How do you grip a surface that mixes charge with grease? The site on our target, a DUF6527 family protein from Gammaproteobacteria, set acidic and basic side chains among tryptophans and aliphatic residues, so a binder had to suit both kinds of chemistry within a small area.

The target sequence: MIWLARIWAAIRKVVSRWFETELRTYRVEGDTLPKYIHSNHLIHLVDDGESWSAAFMCPCGCGDVLEVALIKNARQSWTLSVDAENRPTLHPSIWRTTGCRSHFWIRKGHIHWCGKTG

The starting design, a helical minibinder of 71 residues: MSKEKKKRHFLRLMNSGTPDDIKVQFIAALLGFKSVEKVLELYEKMKPKTEEEKEKLFEELVKEAEEEEKQ

Here is the predicted structure of the unmutated complex.
């Protein structure tokens, strides 16, 4: 009896990780985003050899596509770093002021939700 | 980045389905604003619908960004 409960707990842990958003970075060259963006992808748009933007599905499930600027020397821009496994980190957080009002960090491909309301 | 390239990307963004709060944040970065407040103010004031109105918003934002840079 207890052994089966341990097995079920382990299965639940594995299955729950299958539903977490884990982002991988895909580089796209040009000035146009792909028409469709997979929910597990962060598109790194590079224009004329310079980082332009990062685009991804809003992780809350609202259906919005978010595009944040990666423009060098801009005060209102983000920085993107990508690790050896193509997992993105964005700095600073993304904070929607309308719509779903989601507030989160992207770190090593994982979404870290902010609990503050603001 | 040239003004022509900035304008092309601005119009692409304005004609996209990108949410307005994200558009405003992107525009602030694109044009070099210190904060999103002025961009949001002009965006909501003008509420551009036509291509001509979007181009007018772009020119107003460029003027505001140049004025802010002189500060």
């Amino acid at each position: 009896m207890i052994w089966l409960a341990r097995i079920w707990a382990a299965i639940r842990k594995v299955v729950s990780r299958w539903f977490e958003t884990e982002l991988r970075t895909y580089r796209v060259e040009g000035d146009t985003l792909p028409k469709y963006i997979h929910s597990n992808h962060l598109i790194h748009l590079v224009d004329d050899g310079e980082s332009w933007s990062a685009a991804f599905m809003c992780p809350c499930g609202c259906g919005d596509v978010l595009e944040v600027a990666l423009i060098k020397n801009a005060r209102q821009s983000w920085t993107l770093s990508v690790d050896a496994e193509n997992r993105p980190t964005l700095h600073p957080s993304i904070w929607r002021t309308t719509g779903c009002r989601s507030h989160f960090w992207i770190r090593k491909g994982h979404i870290h939700w902010c609990g503050k309301t603001g | 980045m040239s003004k022509e390239k900035k304008k092309r990307h601005f119009l692409r963004l304005m004609n996209s389905g990108t949410p307005d709060d994200i558009k405003v944040q992107f525009i602030a970065a694109l044009l070099g604003f210190k904060s999103v407040e002025k961009v949001l103010e002009l965006y909501e004031k003008m509420k551009p619908k036509t291509e001509e109105e979007k181009e007018k918003l772009f020119e107003e934002l460029v003027k505001e960004a140049e004025e802010e840079e002189k500060q």

All structures and binding changes here came from computer prediction, with nothing measured at the bench. Each candidate carried one substitution in the binder and was compared with the template, the best design up to that point.

## Candidate 1: D21H

We began in helix 2, where Asp21 formed a salt bridge with the target's Arg96 and hydrogen bonds to the backbone of Thr97 and Thr98. With histidine there, the design was predicted to bind more weakly. His21 merely grazed Thr97, suggesting that both the charge pairing and the backbone bonds depended on the carboxylate.

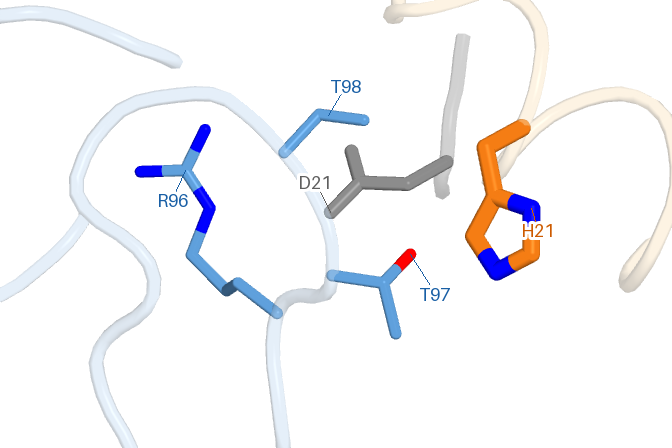
D21H beside target Arg96, Thr97 and Thr98, with the old side chain gray, the new one orange and target residues blue. In every panel, a dashed line is a polar contact in that particular model; some don't hold up in repeat predictions, and the text doesn't count them.

## Candidate 2: V36I

Val36, in helix 3, only brushed the target's Gln76. Isoleucine left predicted binding about the same. Its contact was equally faint, so the extra carbon apparently found little to do.

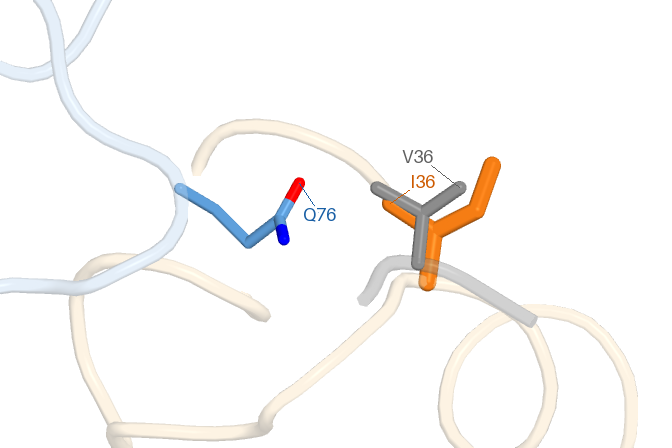
V36I near target Gln76.

## Candidate 3: D21L

Next, leucine replaced Asp21, the partner of the target's Arg96. The predicted effect was strongly negative, and no reliable bound arrangement emerged. Leucine can neither pair with arginine nor accept hydrogen bonds through its side chain, which probably explains the loss.

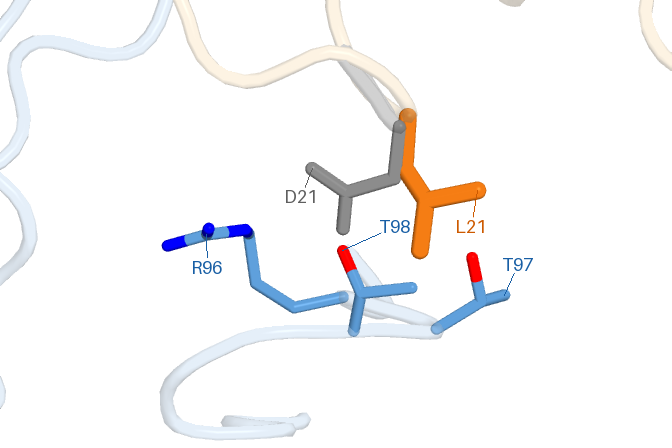
D21L, overlaid on the earlier design's pose, with target Arg96, Thr97 and Thr98.

## Candidate 4: K5L

In helix 1, Lys5 made a salt bridge with the target's Asp47. Leucine made no appreciable difference to predicted binding. It lay against the target's Trp52 instead, perhaps trading an exposed charge pair for nonpolar contact of similar value.

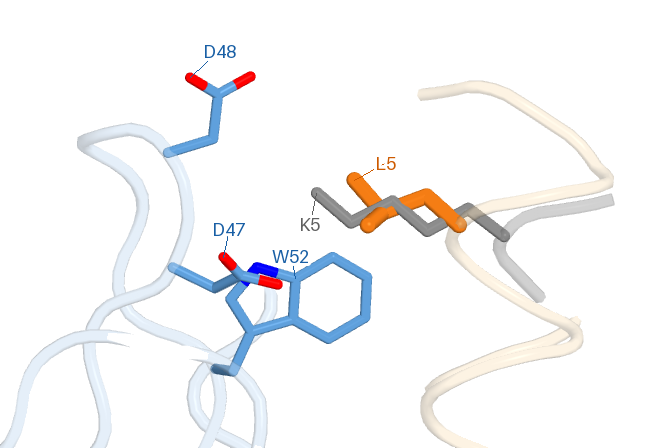
K5L among target Asp47, Asp48 and Trp52.

## Candidate 5: F26E

Phe26, in helix 2, rested on the target's strand residues Ser53, Glu67, Val68 and Ala69. Glutamate was predicted to weaken binding severely. The model could not place this binder with confidence. Removing the ring and putting a negative charge near Glu67 were both plausible causes.

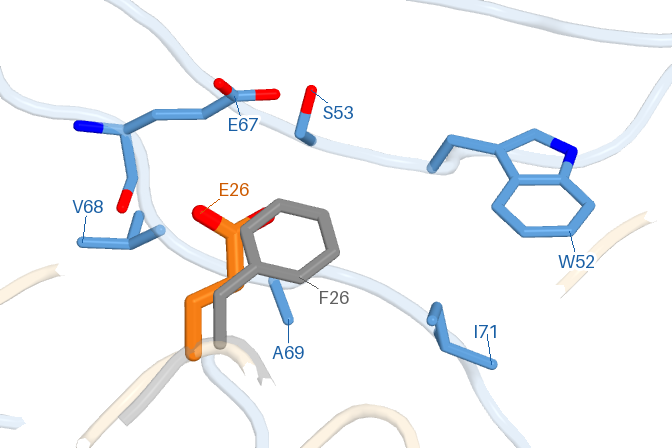
F26E with target Ser53, Glu67, Val68 and Ala69.

## Candidate 6: F26Y

The same ring, lying across the target's Ser53 and Glu67 to Ala69, now received a hydroxyl. This candidate was predicted to bind more tightly and became the template. Tyr26 kept the packing and added hydrogen bonds to the target's Ser53 and the backbone of Trp52. An aromatic ring with a polar tip seemed to suit this partly polar patch.

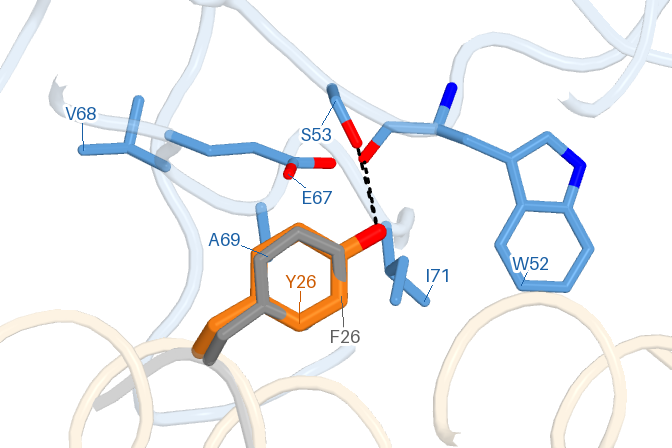
F26Y with target Trp52, Ser53, Glu67, Val68 and Ala69.

## Candidate 7: R8K

In the template, Arg8 of helix 1 formed salt bridges with the target's Asp31 and Asp47. The predicted effect of lysine was positive, and we carried it forward. Lys8 kept the Asp47 bridge and leaned on Asp31, while the binder's Arg12 gained a hydrogen bond to the target's Ser53. The benefit may have come from neighbours settling differently.

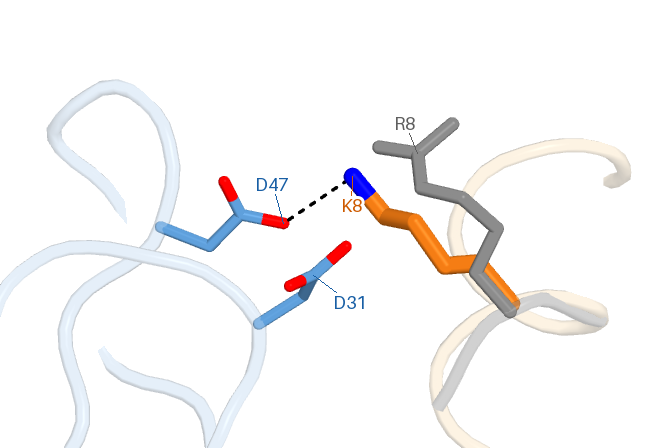
R8K with target Asp31 and Asp47.

## Candidate 8: A29K

Ala29, in helix 2, sat against the target's Gln76 and Ser77. Lysine was predicted to weaken binding. It reached Ala69 and Trp78 and bonded to the backbone of Gln76, but the binder's Ala28 and Lys34 lost their hold on that glutamine. The longer side chain probably disturbed a close fit.

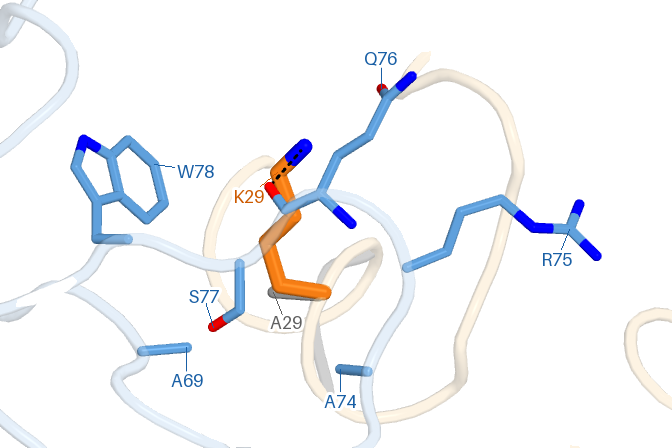
A29K with target Ala69, Gln76, Ser77 and Trp78.

## Candidate 9: G32K

Gly32, in the loop after helix 2, had no consistent contact with the target. With lysine, the design was predicted to bind more tightly, and it became the template. Lys32 only skimmed the target's loop from Ile71 to Ala74. Farther off, the binder's Lys5 took over the salt bridge to the target's Asp47 from Lys8. These contacts offered no clear explanation for the gain.

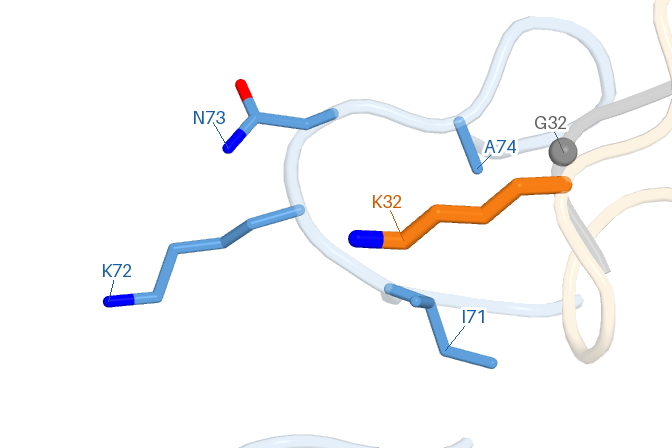
G32K beside target Ile71, Lys72, Asn73 and Ala74.

## Candidate 10: A29H

We returned to Ala29, still against the target's Gln76 and Ser77, with histidine. This candidate was predicted to bind much more weakly. His29 touched Ala69 and Trp78 and made hydrogen bonds to Asn73 and Gln76, yet the binder's Ala28 and Val36 came off Gln76. As with lysine, the added bulk appeared to cost more than the new contacts repaid.

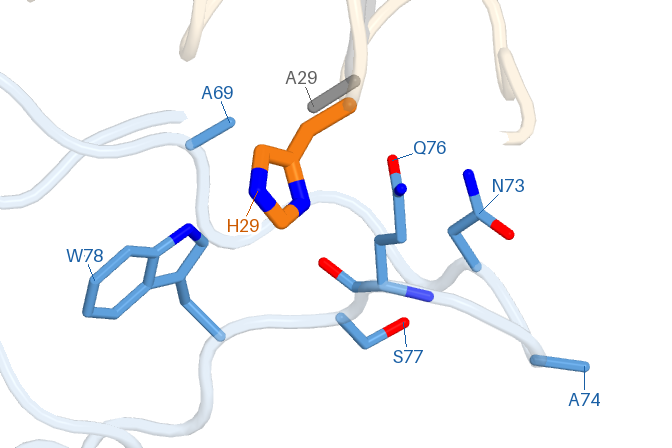
A29H with target Ala69, Asn73, Gln76 and Trp78.

## Candidate 11: V36I

By now Val36 was packed against the target's Gln76, and isoleucine was tried in this setting. The predicted effect was neutral, and valine stayed. Ile36 made the same contact, suggesting that either branched side chain sufficed.

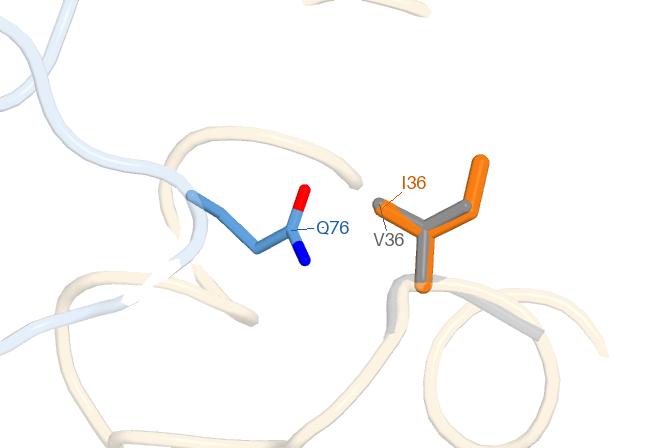
V36I against target Gln76.

## Candidate 12: L30K

Leu30, in helix 2, nestled against the target's Trp52 and Ile71. Lysine was predicted to weaken binding sharply. It kept touching Trp52, reached Ala69 and bonded to the backbone of Trp52 and Leu70, but gave up Ile71. A long, charged side chain was probably a poor match for this snug, nonpolar spot.

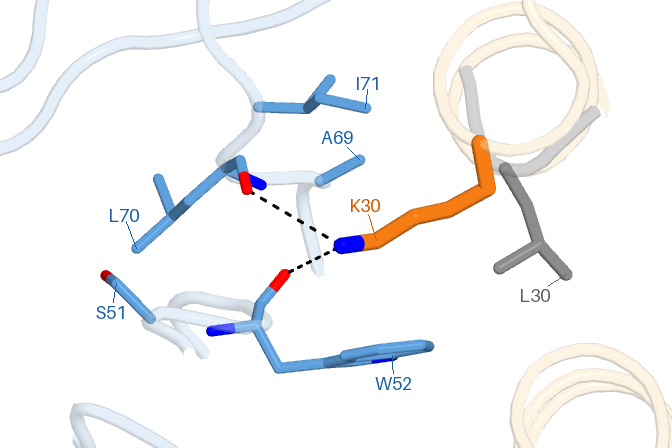
L30K with target Trp52, Ala69, Leu70 and Ile71.

## Candidate 13: T18H

Thr18, in the loop before helix 2, lay just within reach of the target's Val65 and Glu67. Histidine was predicted to strengthen binding and was kept in the template. His18 packed against both and hydrogen-bonded to Glu67. Its larger polar ring seemed to close a gap, although the binder's Asp21 let go of the target's Thr98, and Tyr26 lost its hydrogen bond to Ser53.

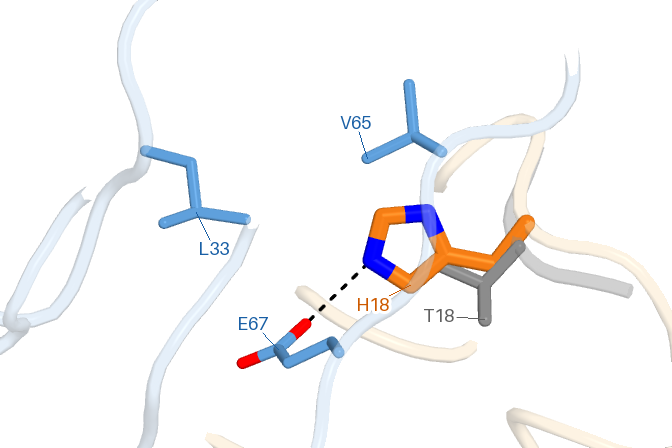
T18H with target Leu33, Val65 and Glu67.

## Candidate 14: L30W

Tryptophan then took the place of Leu30 against the target's Trp52 and Ile71. The predicted effect was large and negative. Trp30 touched the same residues, so the contacts alone did not account for this, though the ring may have been too big for the space.

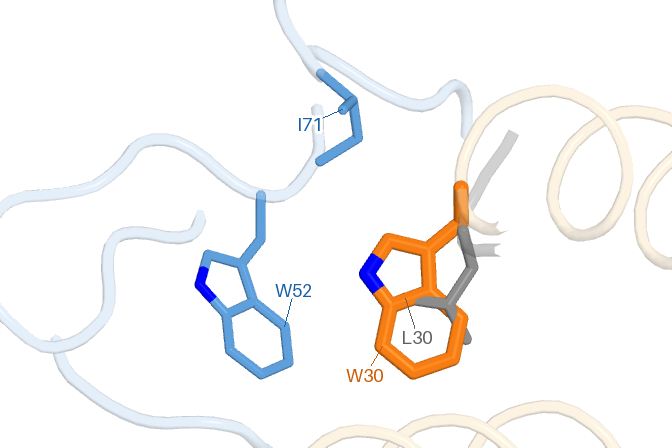
L30W with target Trp52 and Ile71.

## Candidate 15: K6R

Lys6, in helix 1, lay against the target's Trp52. With arginine, the design was predicted to bind about as tightly, and lysine stayed. Arg6 kept the contact, presumably because either long side chain could lie along the ring.

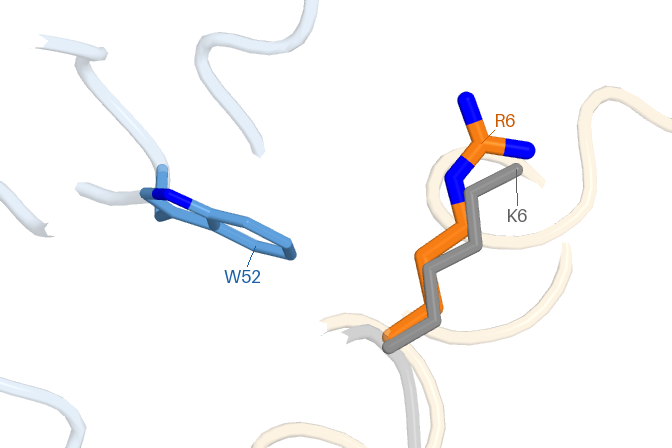
K6R beside target Trp52.

## Candidate 16: K5R

Lys5 now paired with the target's Asp47 and Asp48 and also touched Trp52. Arginine left predicted binding essentially unchanged, so it was not adopted. It preserved those interactions, and given the earlier leucine result, this position looked tolerant.

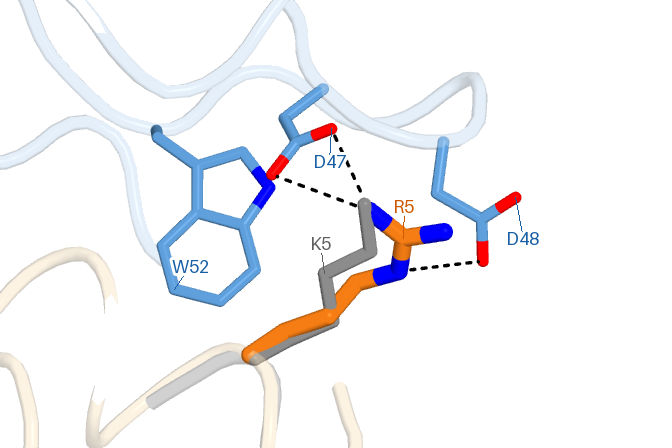
K5R with target Asp47, Asp48 and Trp52.

## Candidate 17: Y26F

Here we removed the hydroxyl from Tyr26, which rested on the target's Ser53, Glu67, Val68 and Ala69. The reversion was predicted to bind more weakly. Phe26 kept those contacts and added Trp52, while the binder's Met1, Lys6 and His9 each lost some packing. Tyrosine's hydrogen bonds were already absent from this template, so they could not fully explain its advantage.

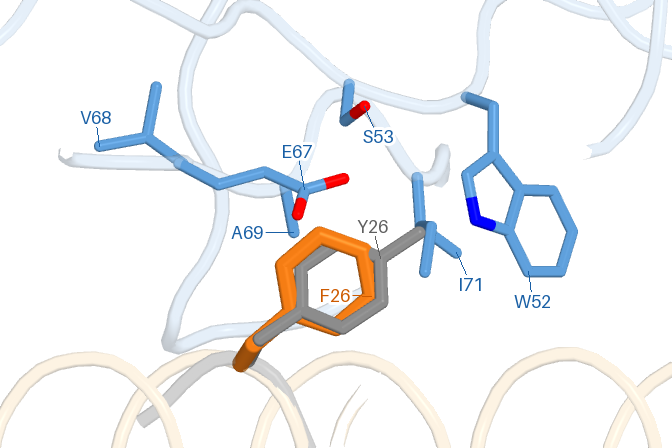
Y26F with target Trp52, Ser53, Glu67, Val68 and Ala69.

## Candidate 18: L30Y

Tyrosine replaced Leu30, the neighbour of the target's Trp52 and Ile71. It was predicted to weaken binding greatly. Tyr30 retained both partners, leaving the cause uncertain. Lysine, tryptophan and tyrosine all extend farther than leucine, which pointed to a limit on size.

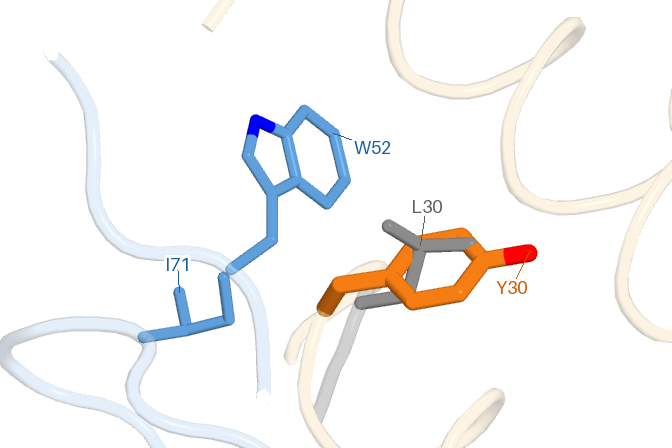
L30Y with target Trp52 and Ile71.

## What the target asked for

The best design was candidate 13, combining F26Y, R8K, G32K and T18H. It was predicted to bind far more tightly than the starting design, with a confidently modelled interface.

Its sequence: MSKEKKKKHFLRLMNSGHPDDIKVQYIAALLKFKSVEKVLELYEKMKPKTEEEKEKLFEELVKEAEEEEKQ

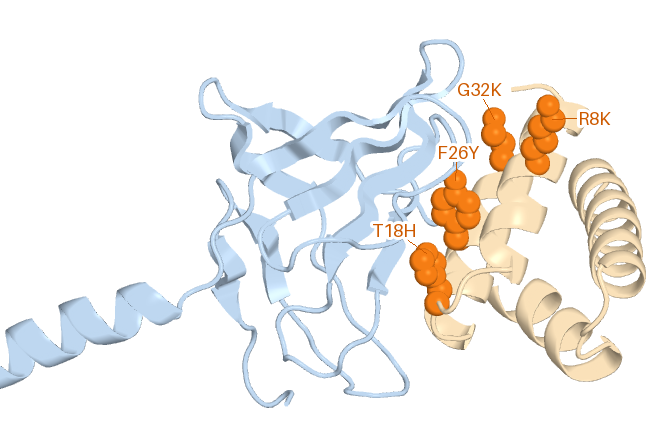
The whole final complex, with the target pale blue, the binder pale orange and side chains that differ from the start as orange spheres.

The predictions favored an interface built on helix 2: aspartate at binder position 21 facing the target's Arg96, an aromatic ring at 26 over the strands, preferably tyrosine, a small alanine at 29 against Gln76, and leucine at 30 against Trp52 and Ile71. They also favored histidine at 18, beside the target's Val65 and Glu67, and lysines at 8 and 32, although those lysines had no firm contacts in the final model.

Positions 5, 6 and 36 accepted the alternatives tried. The binder's His9 and Arg12 engaged the target's Asp47 and Glu67, respectively, but were never varied. The predictions argued against removing the carboxylate at 21, putting an acid at 26, or enlarging 29 or 30, even when the larger side chain brought new hydrogen bonds.